Side-chain swaps in a minibinder against an N-acetyltransferase

The starting design is a 78-residue minibinder that lays strands, loops and a helix against an N-acetyltransferase from Anaeromassilibacillus. Every structure and binding outcome here is computed, not measured.

Target: MPHILYCVKNHRIQRMQPEQLDACMDIWLHGNLQAHAFIPASYWRGAADSVREALPCSEIWVDLEGDTVRGFIGLQEDYIAGLFVAPAFRGKGVGGGLLVFSQKKHRALTLEVYEKNGRAVRFYQKHGFHLVEQHIDDATGETAYRMFWQKDSRIEAVNNIMFRLDK

Starting binder: MKSLEFRIKNGILRFSNGKKYKYLIQALRDGDKISVVVYRYRKDAIEKLFNREKIKKAVFKNEEELEEFLRKLVKAEL

Modelled complex:
């Protein structure tokens, strides 16, 4: 036996496979119910079938430890559609690992997060995201923040292009 | 007749047509080019984050080209 096998990693990040869908759906649902108590649970439960249909067709990266999904991140180009960590694995760097993995692959990232989800807002700010807009989410009536991160300061949000259309 | 005004603020333009869709346009400058993604989703969608439809991705040389693109897009969709 080698003295110590320090180079063997117990977890990895990979594309979601069909056998992982059930775990991702459980994480998605319980994550939203826990983080968004200010939104009726029926909203999240009512959306579950639609999300289950969408995840296999989406760019989903999972954090796996053995056969256990610890969390996942969903991407649509430079947009983070969601980042979720199973309750048993919170506080272990899973969310940060998935986010950093995505930041390595992208020159800029954007997302939306509810104002009342203060923990998520602080998490993204810690990882270099900043607030660029807010709006009322029509489906829930809640204020959502749009946050932005860029790898390089030369990447800028385009600002103050204005135009008019005559009716 | 009245004019409608549209403005990108912090890389974002949102608009809603009088029908069934909402639009989100994101525009970023990366060096000497401008990258744009246009998303569309139904106003009545139960879930919007994983079910947004990317309807266009484009790159422009300058803000004048971007403005012309946005003008055509909004006119066609409004």
């Amino acid at each position: 036996m080698p003295h110590i096998l320090y180079c063997v990693k117990n977890h990895r990040i990979q594309r979601m496979q069909p056998e992982q869908l059930d775990a991702c759906m459980d994480i998605w649902l319980h994550g939203n119910l826990q983080a968004h108590a200010f939104i009726p649970a029926s909203y999240w439960r009512g959306a579950a079938d639609s999300v289950r249909e969408a995840l296999p067709c989406s760019e989903i990266w999972v954090d796996l430890e053995g056969d256990t999904v610890r969390g996942f991140i969903g991407l649509q180009e430079d947009y983070i559609a969601g980042l979720f960590v199973a309750p048993a694995f919170r506080g272990k760097g899973v969310g940060g690992g998935l986010l950093v993995f995505s930041q390595k692959k992208h020159r800029a990232l954007t997302l939306e997060v509810y104002e009342k989800n203060g923990r998520a807002v602080r998490f993204y700010q810690k990882h270099g995201f900043h607030l660029v807009e807010q709006h009322i989410d029509d489906a829930t009536g809640e204020t959502a923040y749009r946050m932005f991160w860029q790898k390089d300061s030369r990447i800028e949000a385009v600002n103050n292009i204005m135009f008019r259309l005559d009716k | 007749m009245k004019s409608l005004e549209f403005r990108i603020k912090n890389g974002i333009l949102r608009f809603s047509n009088g029908k069934k869709y909402k639009y989100l346009i994101q525009a970023l400058r990366d060096g000497d080019k401008i990258s744009v993604v246009v998303y569309r989703y139904r106003k009545d969608a139960i879930e919007k984050l994983f079910n947004r439809e990317k309807i266009k991705k484009a790159v422009f040389k300058n803000e004048e080209e971007l403005e012309e693109f946005l003008r055509k897009l909004v006119k066609a969709e409004l």

The binder's first strand pairs with the target's C-terminal stretch, while its helix covers target Ile161, Phe163 and Leu165. Elsewhere, a binder loop sets Phe50 against target Leu55, Ala81 and Phe84. Each candidate is made from the best design so far, called the parent, and compared with it.

Taken together, I8E and R29Y are predicted to disfavor binding. In the parent, binder Ile8 rests on target Val158 and Ile161, and binder Arg29 pairs its backbone with target Glu156. A charge at position 8 may suit those nonpolar neighbors poorly, but the candidate cannot be placed reliably, so the cause is uncertain. Neither swap is kept.

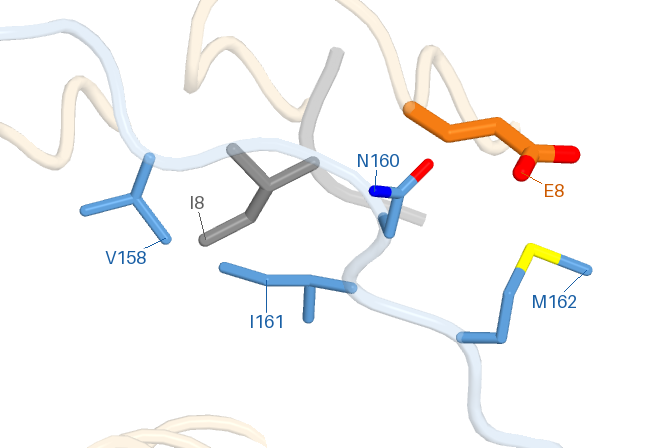
I8E near target Val158 and Ile161, with the old side chain gray, the new one orange and target residues blue. These views use one predicted model apiece and draw its polar contacts as dashes; the text follows the consensus of the predictions, so the two can differ.

The form with G11P and L49F is expected to grip the target less tightly and is dropped. Binder Pro11 touches target Phe148 and Ala157 but loses glycine's backbone hydrogen bond to target Val158. Binder Phe49 keeps leucine's contacts and adds target Glu112. Proline's rigidity or phenylalanine's bulk could be responsible.

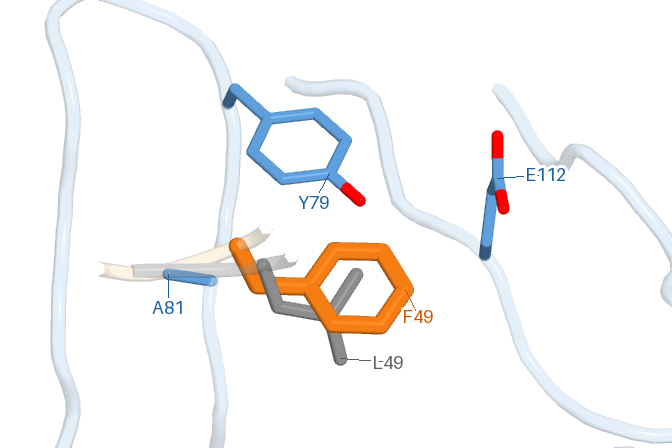
L49F with target Tyr79, Ala81 and Glu112.

In the K57F variant, predicted recognition of the target is intact. Binder Lys57 forms a salt bridge with target Glu77, whereas phenylalanine finds no lasting partner, so that bridge seems dispensable. A tie like this leaves the parent in place.

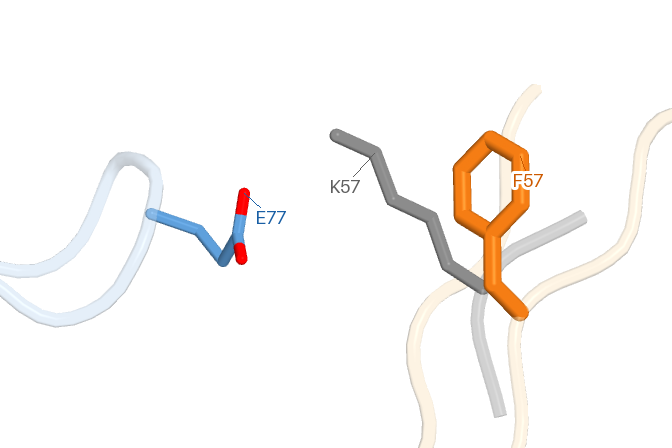
K57F with target Glu77.

On its own, L24Y appears binding-neutral in the model. Binder Leu24 only grazes target Arg146, while the larger tyrosine reaches target Tyr79. An added aromatic contact need not be an improvement.

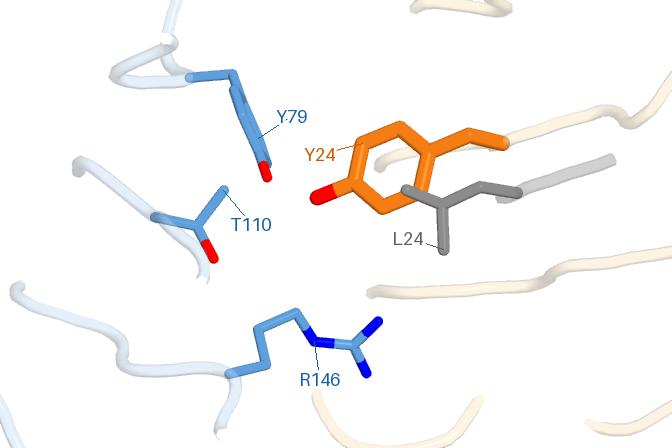
L24Y with target Tyr79, Thr110 and Arg146.

The form carrying R14L and I34S is predicted to hold the target about as tightly. Binder Leu14 gives up arginine's salt bridges to target Glu112 and Glu133, and binder Ser34 loses isoleucine's contact with target Val158. Removing a positive charge beside target Arg146 may offset these losses.

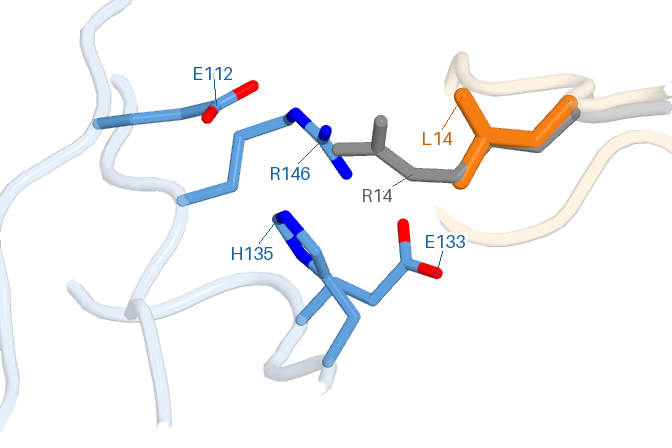
R14L with target Glu112, Glu133, His135 and Arg146.

With V59T, computed recognition is essentially unchanged. Neither valine nor the similarly shaped threonine keeps in touch with the target from this position on the binder's sixth strand.

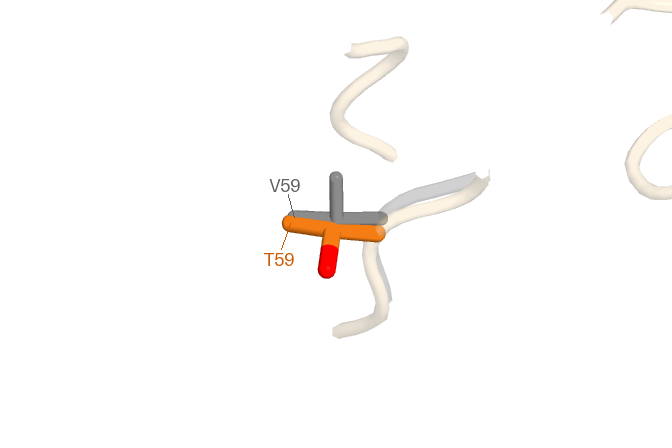
V59T, with no target residue close enough to draw.

By itself, I46T is predicted to be neutral. Binder Ile46 lies against target Gly46 and Ala47, while threonine only brushes target Tyr43, Tyr114 and Ala139. The pose shifts, and binder Glu47 and Lys48 gain hydrogen bonds to target Tyr79 and Glu112, respectively. The loop seems to trade one set of contacts for a comparable one.

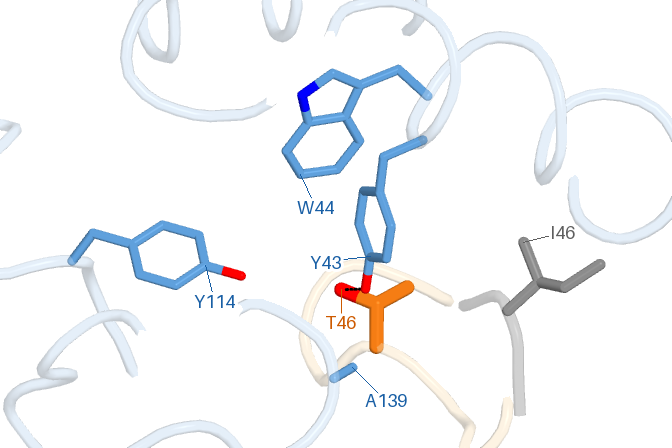
I46T with target Tyr43, Tyr114 and Ala139, the old binder laid onto the new pose.

The binder with Q26M and F50Y has much the same modelled grip. Its Met26 exchanges glutamine's hydrogen bond to target Arg146 for contact with target Tyr79. Its Tyr50 stays on target Leu55 and Ala81 but leaves target Phe84, suggesting that this patch accepts either aromatic ring.

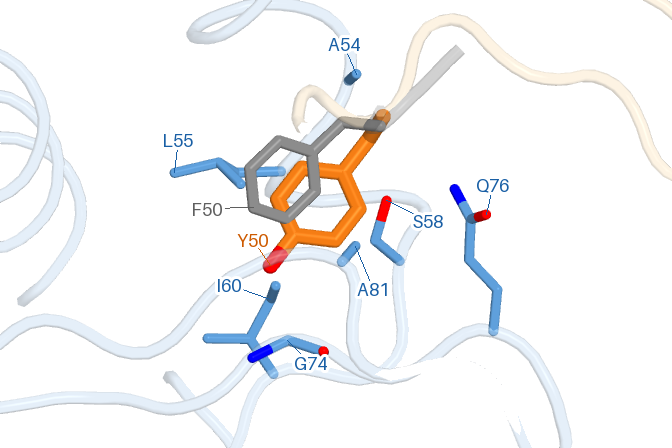
F50Y with target Leu55, Ile60 and Ala81.

In the R29K variant, recognition is expected to hold steady. Binder Lys29 loses arginine's packing against target Glu156 but preserves the backbone hydrogen bond, which needs no particular side chain. The parent is still the starting design.

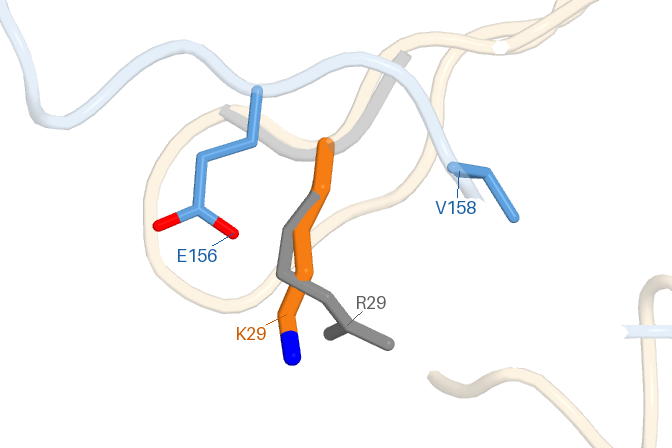
R29K with target Glu156 and Val158.

Taken alone, L49G is predicted to favor binding strongly. Binder Leu49 leans on target Tyr79 and bonds through its backbone to target Gln76, whereas glycine's backbone bonds to that tyrosine instead. The neighbors rearrange too: binder Ile46 meets target Trp44, and binder Glu47 moves from target Ala47 toward target Glu112. Glycine permits backbone angles that other residues resist, which may let the loop settle more snugly. This candidate becomes the parent.

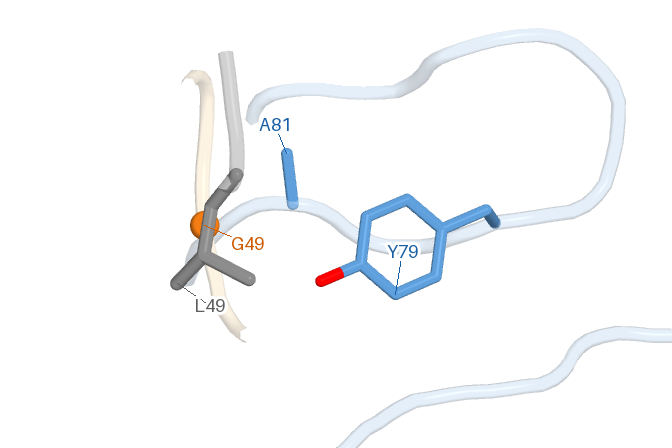
L49G with target Tyr79 and Ala81.

The form adding I8V and Y39W is expected to grip more tightly. Binder Val8 retains isoleucine's nonpolar contacts with target Val158 and Ile161. On the fifth strand, binder Trp39 replaces tyrosine's hydrogen bond to the backbone of target Gln76 with packing against target Gln76 and Glu77. The broader ring is a plausible contributor, but neither swap is tested alone. Both carry forward.

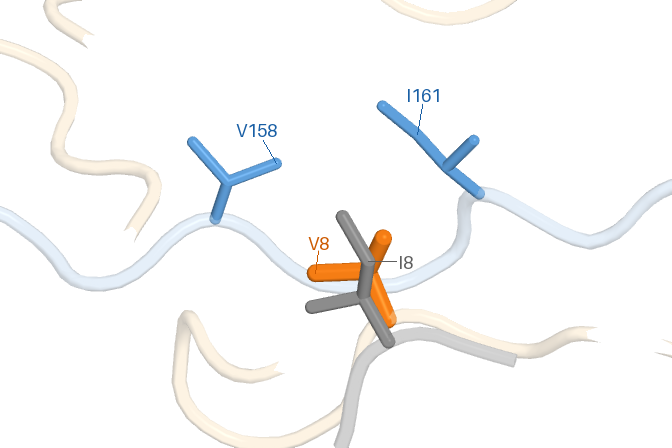
I8V with target Val158 and Ile161.

In the variant with E47Q and L78V, predicted recognition is far poorer. The parent's Glu47 lies against target Glu112, despite their like charges, and hydrogen-bonds to target His135. Glutamine moves to target Trp28 and Val51, and binder Lys48 and Gly49 lose their backbone bonds to the target. At the binder's end, Val78 loses only a faint touch on target Leu165. Loop displacement seems the likelier cause, and both swaps are discarded.

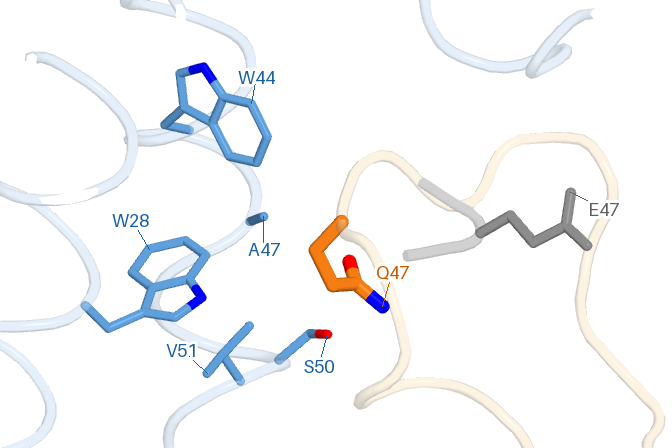
E47Q with target Trp28 and Val51, the old binder laid onto the new pose.

Together, D30N and E47A are computed to disfavor binding heavily. Binder Asn30 lacks aspartate's salt bridge to target Arg107. Binder Ala47 leaves target Glu112 and His135, and binder Lys48 again loses its backbone bond. The recurrence suggests that glutamate helps position the loop, although the missing bridge may also matter. The parent stays.

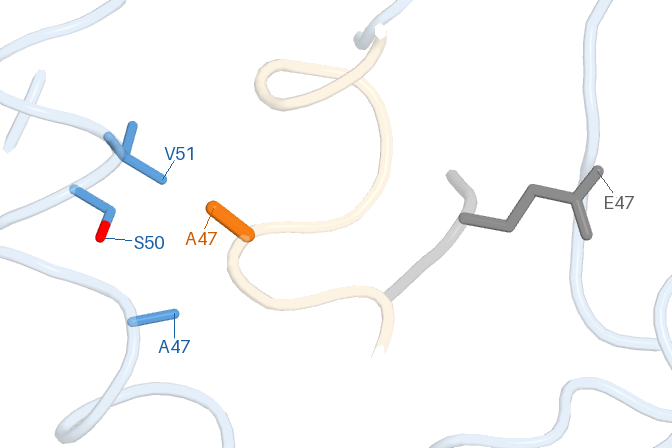
E47A with target Ala47, Ser50 and Val51, the old binder laid onto the new pose.

The form with L4E and L28F is predicted to grip about as firmly as the parent. Binder Glu4 loses leucine's packing against target Lys167 but still pairs with the backbone of target Leu165. Binder position 28 moves from target Phe148 and Ala157 to target Ile155, apparently an even exchange of nonpolar contacts.

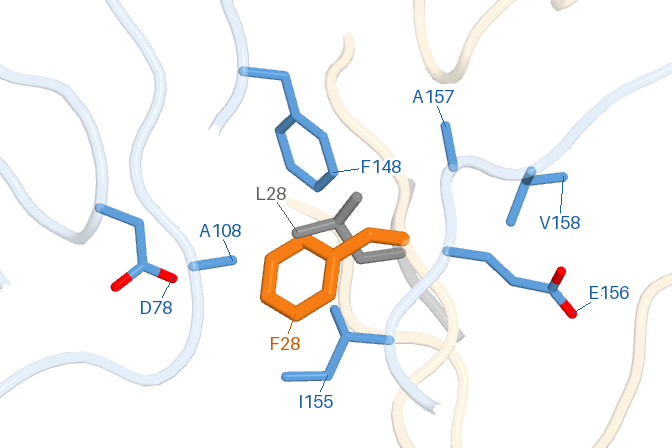
L28F with target Phe148, Ile155 and Ala157.

With F6M and R29W, modelled recognition is preserved, and the parent again remains. Binder Met6 keeps target Phe163 but loses target Leu165, while binder Trp29 gains packing against target Glu156 and Val158. Both positions retain their backbone hydrogen bonds, which may explain the tolerance.

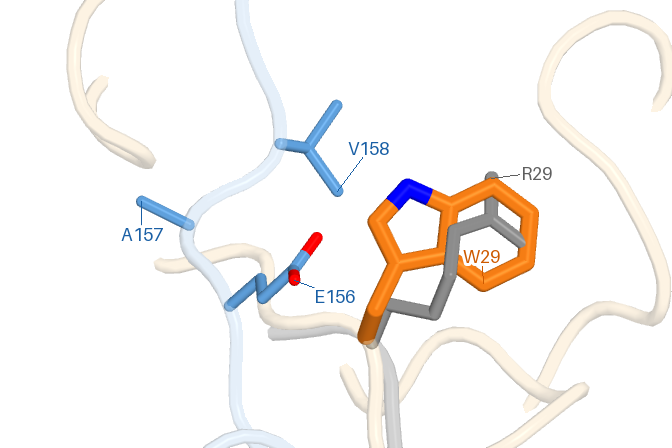
R29W with target Glu156, Ala157 and Val158.

As a pair, A27P and I46S are predicted to favor binding. Binder Pro27 keeps alanine's backbone bond and packing with target Val158, and may stiffen its loop. Binder Ser46 trades isoleucine's contacts with target Tyr43, Trp44 and Thr140 for a hydrogen bond to target Asp137. In this pose, binder Glu47 forms a salt bridge with target Arg146, which may ease its closeness to target Glu112 and Glu133. Either swap could supply the gain, and both are kept.

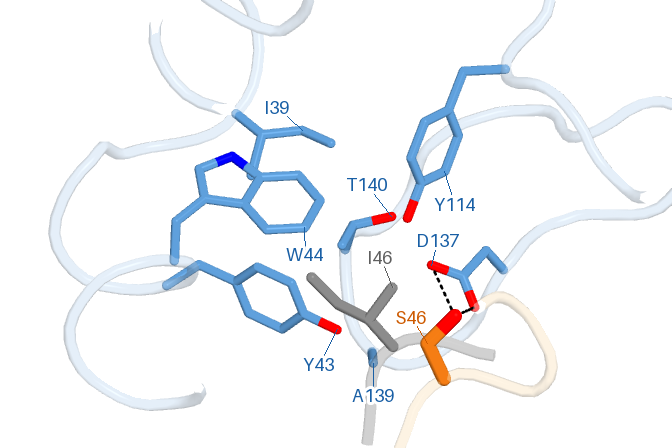
I46S with target Tyr43, Trp44, Asp137 and Thr140.

The best design overall combines I8V, A27P, Y39W, I46S and L49G, and is predicted to bind far better than the start.

Final binder: MKSLEFRVKNGILRFSNGKKYKYLIQPLRDGDKISVVVWRYRKDASEKGFNREKIKKAVFKNEEELEEFLRKLVKAEL

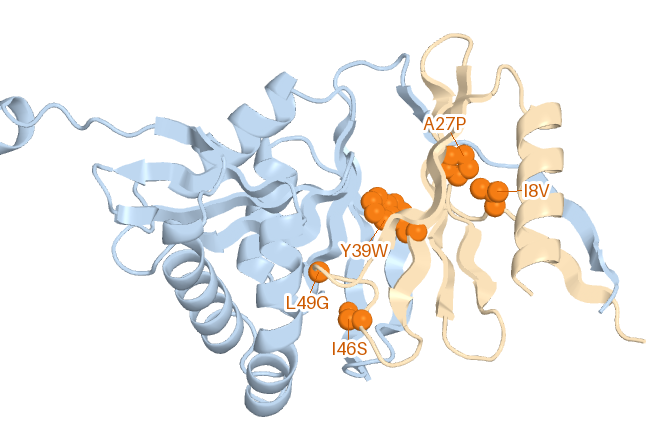
The final complex, with the target pale blue, the binder pale orange and side chains that differ from the start as orange spheres.

Against this target, the predictions favor backbone pairing with the C-terminal stretch, supported by nonpolar binder residues such as Phe6, Val8, Leu66, Leu70 and Val74. Side chains at binder positions 4, 6 and 29 can vary while that pairing holds. The clearest preference lies in the binder loop: glycine at 49, set between glutamate at 47 and an aromatic ring at 50. Valine at 8 with tryptophan at 39, and proline at 27 with serine at 46, are favored as pairs.

The predictions argue most against replacing binder Glu47 once Gly49 is present, and also caution against a charge at 8, proline at 11, extra bulk at 49 and loss of the acid at 30. Each of these warnings comes from a double swap, so none is pinned to one position.